A phenylalanine projects from a helix of the target, a response regulator from Microvirga, with leucines and an aspartate for neighbours. Beside that helix lie a hydrophobic sheet and a cluster of acidic residues, and a minibinder of 81 residues is modelled across this site. All structures and binding outcomes described here are computed, not measured.

Target sequence: MSAPCCMIVEDQALIGMSLEAFLEDAGFSIAGPFPSCADALAWLEHNTPEVAVLDVSLRDGTALPIAHALKERNTPFAVYTGLPFTTSLPDELQDVP

Starting binder: LNVYIINPPPEEGGGEGGFSRFEAAHLAALMLIVEVYLERGERRELINFVRRQLERLRKEPNVSPRLIRAFEEILRELESQ

Predicted complex (target, then binder):
Amino acid sequence: MSAPCCMIVEDQALIGMSLEAFLEDAGFSIAGPFPSCADALAWLEHNTPEVAVLDVSLRDGTALPIAHALKERNTPFAVYTGLPFTTSLPDELQDVP
Amino acid sequence: LNVYIINPPPEEGGGEGGFSRFEAAHLAALMLIVEVYLERGERRELINFVRRQLERLRKEPNVSPRLIRAFEEILRELESQ
Repeated sequence: MSAPCCMIVEDQALIGMSLEAFLEDAGFSIAGPFPSCADALAWLEHNTPEVAVLDVSLRDGTALPIAHALKERNTPFAVYTGLPFTTSLPDELQDVP
Repeated sequence: LNVYIINPPPEEGGGEGGFSRFEAAHLAALMLIVEVYLERGERRELINFVRRQLERLRKEPNVSPRLIRAFEEILRELESQ
């Protein structure tokens, strides 16, 4: 059985590298870290991860298009933010208690 | 497996002033890891992973007490079986 693939979308290189090491130690193979929506969406055109970890705030917008693509594929994902309140939180992600 | 987790803003999440971006990223990843391992029935492997991460976090020069506390609580729950 191959290692499950986890996609990381994170534009801070140090955080992305730390997540990569963390998830690799958990037995995942890593797609990314992708620093932008565009990079992650391009990868998704030819690949599907088993899970994904997404930063809510990216340089080119929110993670919403990525979350939509993952929902269509029934790929579980988690989103995070380290900032106080943000008005750009995606509506579909607010359905998760 | 169709699980996702939102790390809410501090005012909605209890007024703690929020996790750092680093802390939030790792907590989100941890919740996914826990869900995947438990769905696969790999509780023992999950316990081993969490213990390993705690050792790493405790040795870091800039330790995150919130991450350590979260990992410790999950470990305690897993080991209470």

That phenylalanine is target F22, and all three binder helices reach it. Helix 1 also crosses the target's sheet, helix 2 meets target D25, and a binder strand pairs with the backbone of target F77. Each design edits the incumbent, the best binder so far, and its edits carry forward only if it takes over. Edited positions always belong to the binder. Because edits come in groups, the reasons offered are inferences.

Design 1 makes A25F and L32F in helix 1, where A25 touches target L19 and Y80 and L32 lies on the target's sheet. It is a poorer predicted binder than the start. F25 reaches target E10 and D55, and F32 adds target V51 and P76, but binder A28 leaves target Y80. The rings may be too bulky for the helix to settle.

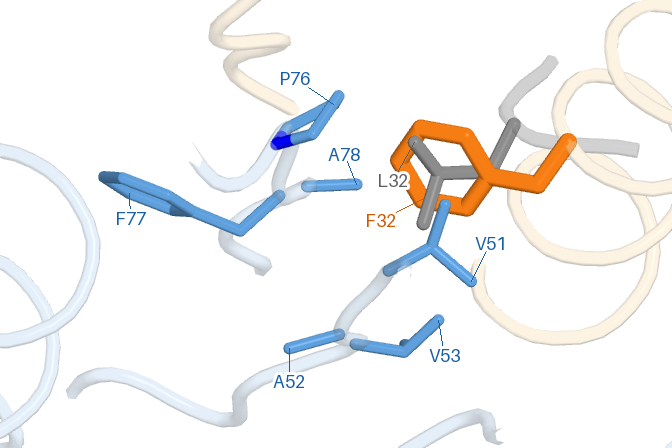
L32F among target V51, V53, F77 and A78, with the old side chain gray, the new one orange and target residues blue. Each close-up shows one of several predicted models, with close polar atoms joined by dashes; the text follows the consensus of the predictions, so the two can differ.

Design 2 combines A25E, L30A and F49N. A25 sits against target L19 and Y80, L30 grazes target F22, and F49 in helix 2 covers target F22, D25 and A26. The edits are expected to reduce affinity sharply. E25 lands near target E10 and D55, and N49 keeps only target A26. Charge repulsion and lost hydrophobic cover probably both contribute.

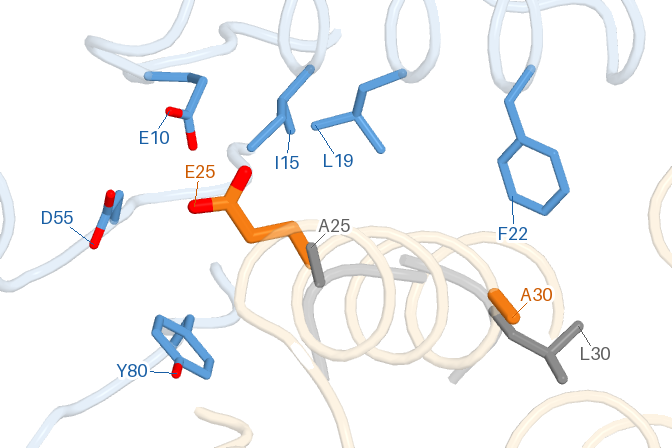
A25E and L30A with target E10, L19, F22, D55 and Y80.

Design 3 pairs I5V with E35D. I5, on the strand, brushes target V79 and V96, while E35 in helix 1 has no lasting partner. This is a better predicted binder and becomes the incumbent. V5 rests on target V79 and L89, and binder N7 and R21 gain target T81 and G82, respectively. Valine favors strands and may seat this one better, though D35 could help without touching the target.

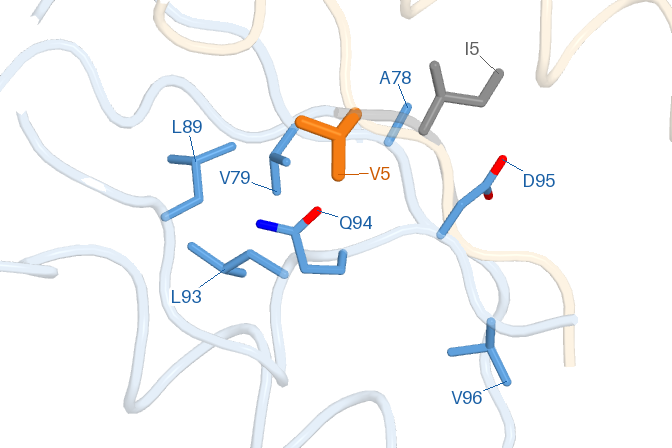
I5V beside target V79, L89 and V96.

Design 4 brings A29T in helix 1 and F71D in helix 3. Both old residues touch target F22, and A29 also meets target L23. Predicted affinity falls. T29 adds target V53, but D71 disengages. The cost may come from burying a hydroxyl among nonpolar groups, removing an aromatic partner of target F22, or both.

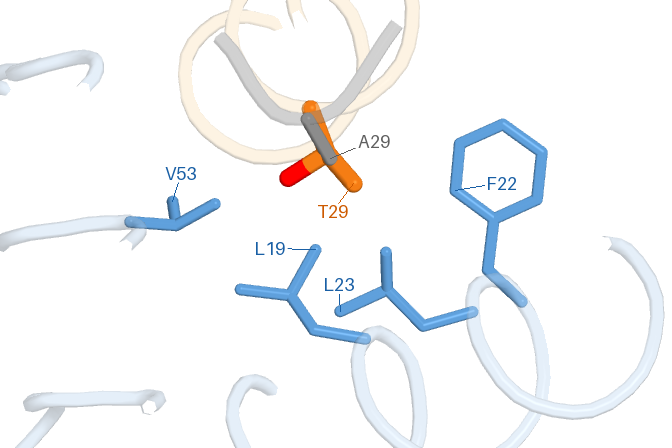
A29T among target L19, F22, L23 and V53.

Design 5 carries I6L, R40Q, E42I and R52I. I6 forms backbone hydrogen bonds with target V79 and T81, R40 and E42 lie by the target's N-terminus, and R52 forms a salt bridge with target D25. The result is a poorer predicted binder. L6 touches target T81 and L89 without those backbone bonds, and I52 loses the bridge. These losses plausibly outweigh the new packing of I42 against target M1.

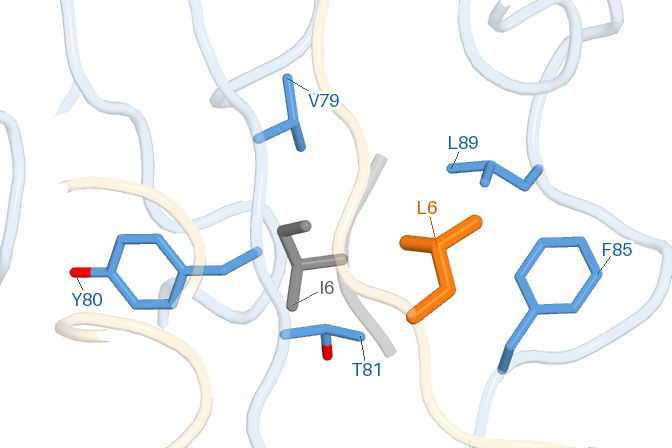
I6L near target V79, Y80, T81 and L89.

Design 6 makes P9G, F19K, L30H and R56A. In the loop, P9 touches target L89 and F19 skims target G82; L30 meets target F22, and R56 pairs with target D25. A large loss of affinity is expected. H30 stays on target F22, but G9 leaves target L89 and the salt bridge disappears. The missing charge pair and a floppier loop are likely contributors.

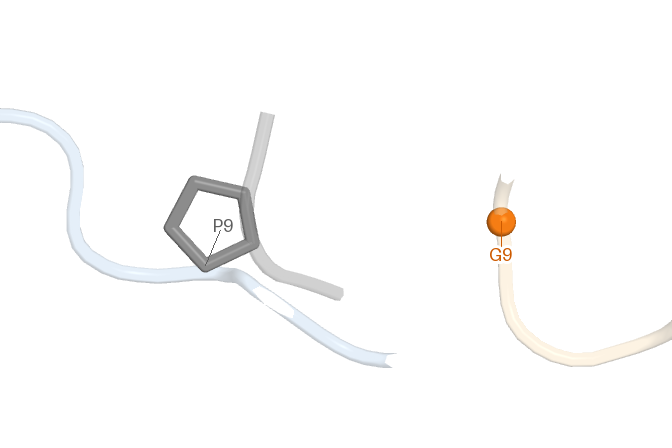
P9G, with the old binder laid onto the new pose and no target residue near enough to draw.

Design 7 joins H26F, R40Q and Q53L. H26 hydrogen-bonds to target S18, R40 touches target M1 and P4, and Q53 lies on target F22 while hydrogen-bonding to target D25. It is a far poorer predicted binder. F26 and L53 still meet target F22, but their side chains cannot hydrogen-bond, and Q40 loses contact. The design seems to surrender polar interactions with no packing gained in return.

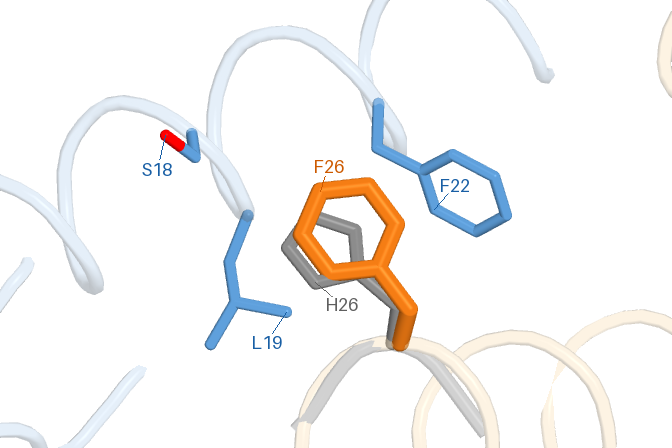
H26F facing target S18, L19 and F22.

Design 8 makes L1G, H26L and L32V. L1 rests on the loop around target P76, H26 bonds to target S18, and L32 spreads over the target's sheet. These edits are expected to enhance affinity, and the design becomes the incumbent. G1 makes little contact, L26 keeps only target F22, and V32 holds target V51, V53, F77 and A78. Binder V36 gains target P4 and V51, suggesting that smaller side chains let helix 1 sit closer. The bond to target S18 appears dispensable here.

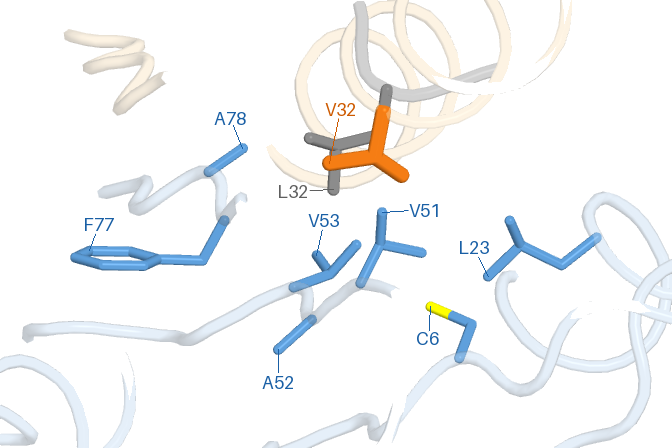
L32V against target V51, V53, F77 and A78.

Design 9 applies P9Y and S20T to loop residues that have no stable target contact in the incumbent. Predicted affinity is essentially unchanged, so the incumbent stays. Y9 finds target F85, while T20 remains free. An extra contact at the rim apparently adds little.

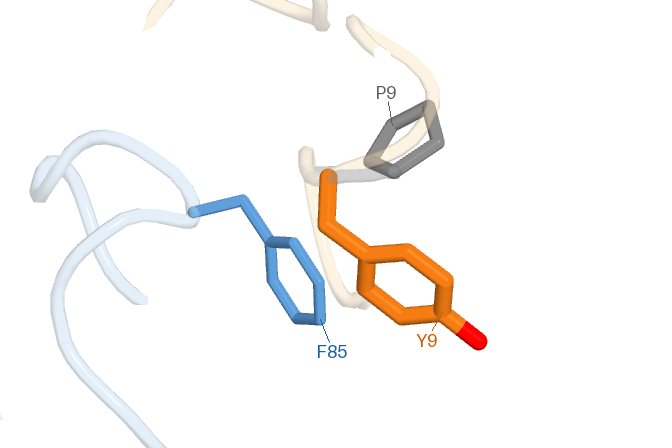
P9Y next to target F85.

Design 10 pairs I33L with F49G. I33 nestles among target F22, L23, A26 and F28, and F49 covers the same target helix. Affinity is expected to drop steeply. L33 retains only target A26 and F28, and G49 contacts nothing on the target. Both edits uncover target F22, and glycine may also destabilize binder helix 2.

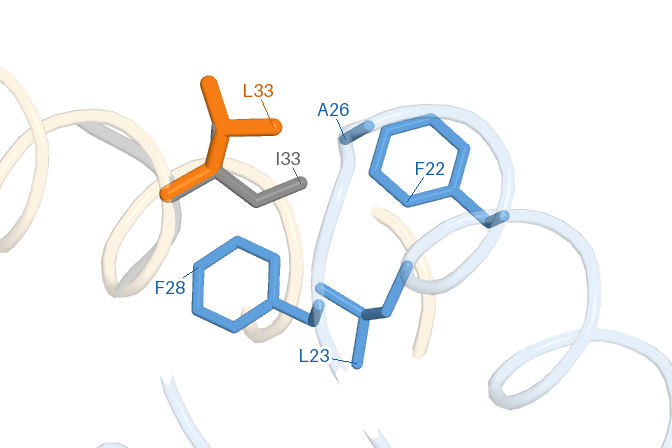
I33L among target F22, L23, A26 and F28.

Design 11 combines N2A, A29R and R56A. N2 bonds through its backbone to target F77, A29 faces target F22 and L23, and R56 pairs with target D25. This is a poorer predicted binder. A2 keeps the backbone bond. R29 reaches target E10, but binder R21 loses its own bridge to that residue, and A56 gives up target D25. The new charge pair probably just replaces an old one while crowding a hydrophobic patch.

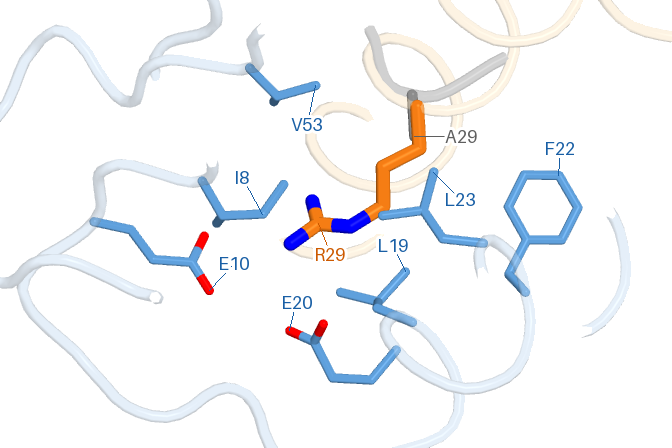
A29R with target I8, E10, L19, F22 and L23.

Design 12 carries G15L, R21H, A25I and V32I. G15 is free in the loop, R21 bridges to target E10, D11 and D55, A25 meets target L19 and Y80, and V32 sits on the sheet. Predicted binding is much weaker. H21 hydrogen-bonds to target D55 but makes no salt bridges, I25 presses on the same aspartate, and I32 loses target V53. Histidine, shorter and mostly neutral, is likely a poor substitute for arginine in an acidic cluster.

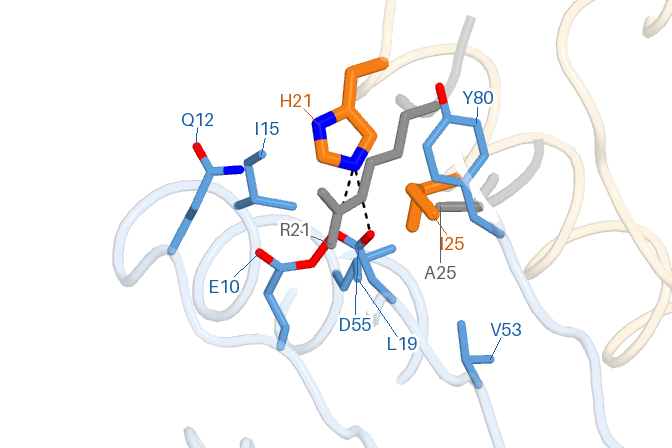
R21H and A25I near target E10, L19, D55 and Y80.

Design 13 makes G17P, F19L, F22L and A24M. The loop residues G17 and F19 have no regular partners, binder F22 touches target S18, and A24 touches target Y80. It is a better predicted binder and takes over as incumbent. L22 now meets target I15 and M24 reaches target T81, while both loop positions stay free. Leucine against isoleucine is a plausible hydrophobic gain, and proline may help by stiffening the loop.

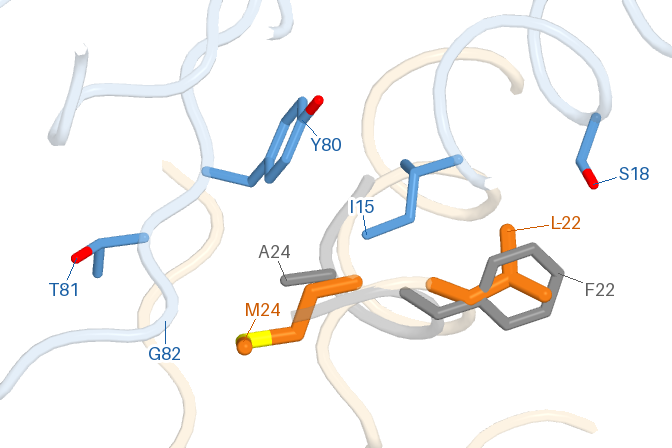
A24M and F22L with target I15, S18, Y80 and T81.

Design 14 pairs N7Y with F71V. N7 lightly touches target T81, T86 and V96, and F71 leans on target F22. The pair is expected to reduce affinity. Y7 makes only glancing contacts, V71 falls short of the target, and binder R52 loses its bridge to target D25. As with F71D, removing the ring is a likely cost.

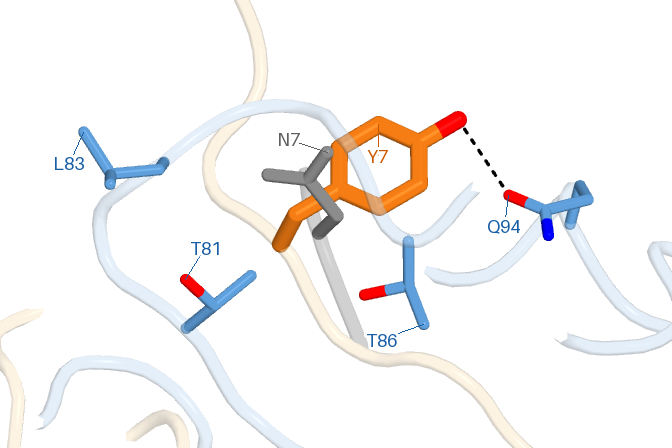
N7Y near target T81, T86 and Q94.

Design 15 makes Q53G and R56L in helix 2, where both old side chains bond to target D25 and Q53 also touches target F22. The outcome is a far poorer predicted binder. L56 lies against target F22 and D25, but both polar bonds vanish, and binder A29 loses target F22 and L23. Nonpolar contact seems unable to replace the partners of a carboxylate, and glycine may loosen the helix.

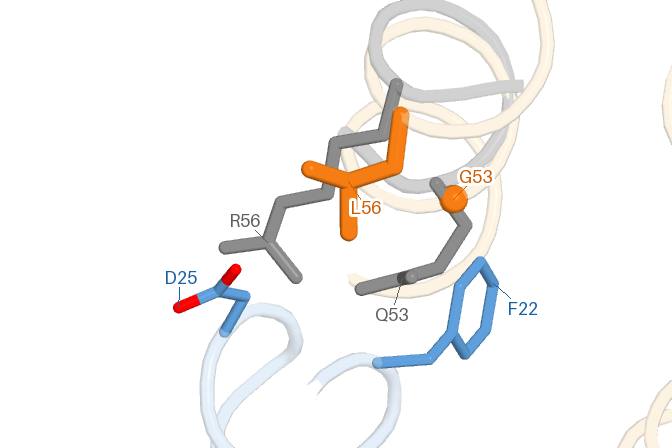
R56L and Q53G by target F22 and D25, with the old binder laid onto the new pose.

Design 16 brings V5A, V36I, F49K and F71S. V5 touches target V79 and Q94, V36 fits among target P4, F28, E50 and V51, and both phenylalanines meet target F22. The edits are expected to reduce affinity greatly. A5 hardly reaches the target, I36 keeps only target F28 and V51, and K49 bonds to the backbone of target A26. Binder positions 33, 49 and 71 all lose target F22, probably the main damage.

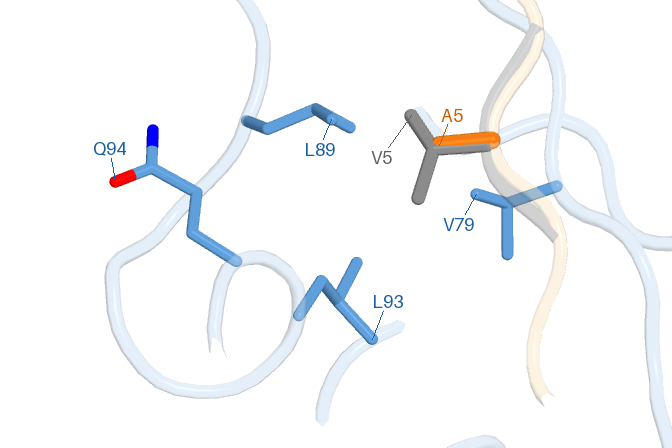
V5A beside target V79, L89, L93 and Q94.

Design 17 combines V5I, L19F, M24I and D35E. V5 meets target V79 and Q94, binder L19 is free, M24 touches target T81, and D35 now touches target P76. It is a poorer predicted binder. I5 trades target Q94 for L89 and V96, I24 shifts to target Y80, and the other two positions behave as before. These contacts do not clearly explain the decline.

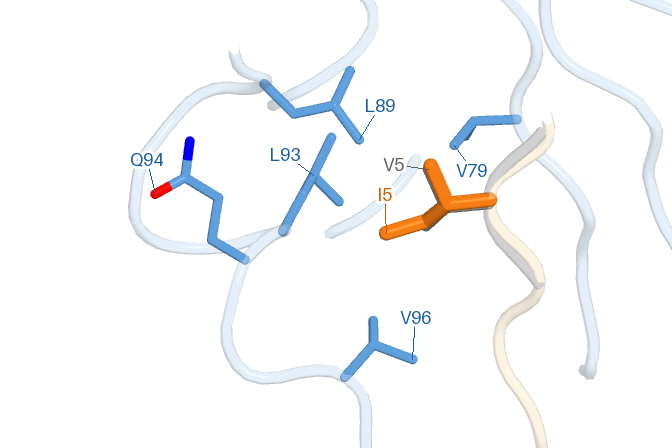
V5I among target V79, L89, Q94 and V96.

Design 18 carries I6M, A29R, F49Y and Q53L. I6 pairs with the backbone of target V79, the other three surround target F22, and Q53 also bonds to target D25. Expected affinity is far lower. The binder cannot be placed reliably, so its new contacts are unknown. A bulky charge at position 29 and the loss of glutamine's amide are reasonable suspects.

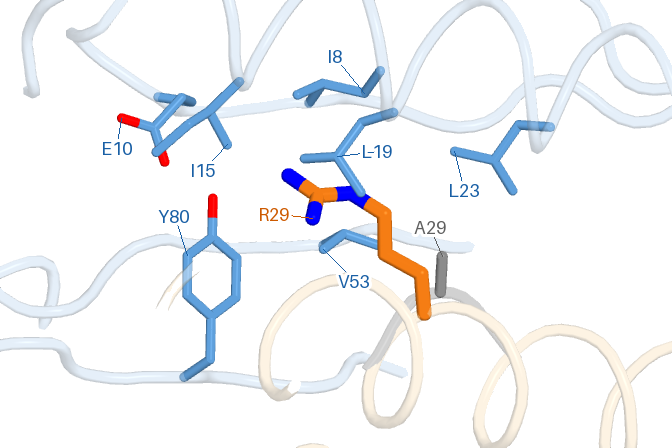
A29R near target E10, L19, L23 and V53, with the variant laid onto the earlier design's pose.

Design 19 makes V3F, L26F, A28L and A29Y. V3 touches target F77 and L93, L26 and A29 face target F22, and A28 lies on target Y80. This is a much poorer predicted binder. Its position on the target is too uncertain for contacts to be read. Every edit adds bulk, so overcrowding is a likely cause.

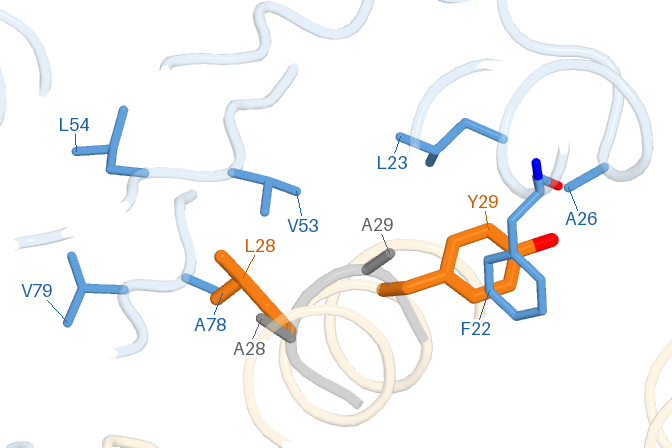
A29Y and A28L near target F22, L23, V53 and A78, with the variant laid onto the earlier design's pose.

The best overall is design 13, a far better predicted binder than the start, with a confidently modelled interface. It accumulates I5V and E35D; then L1G, H26L and L32V; then G17P, F19L, F22L and A24M.

Final binder: GNVYVINPPPEEGGGEPGLSRLEMALLAALMVIVDVYLERGERRELINFVRRQLERLRKEPNVSPRLIRAFEEILRELESQ

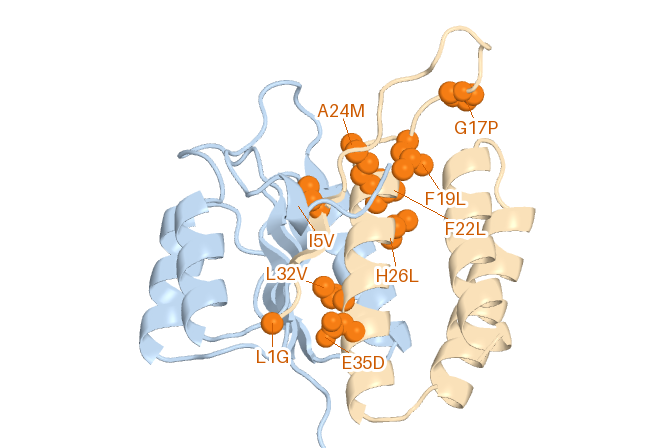
The final complex, with the target pale blue, the binder pale orange and side chains that differ from the start as orange spheres.

For this target, the predictions favor a hydrophobic collar around its F22, built from binder L26, A29, I33, F49 and F71. They favor polar partners for the target's acids: binder R21 for target E10, D11 and D55, and binder R52, Q53 and R56 for target D25. Binder residues 2 to 6 supply backbone pairing with target F77 and V79, with valine the favored residue at position 5. Helix 1 fares best with alanines at 25, 28 and 29 and compact valines at 32 and 36, while longer nonpolar side chains fit at 22 and 24.

Although no edit is tested alone, the predictions weigh against adding bulk or charge at those alanines, placing an acid beside the target's acidic cluster, putting glycine in helix 2, and stripping partners from target F22 or D25.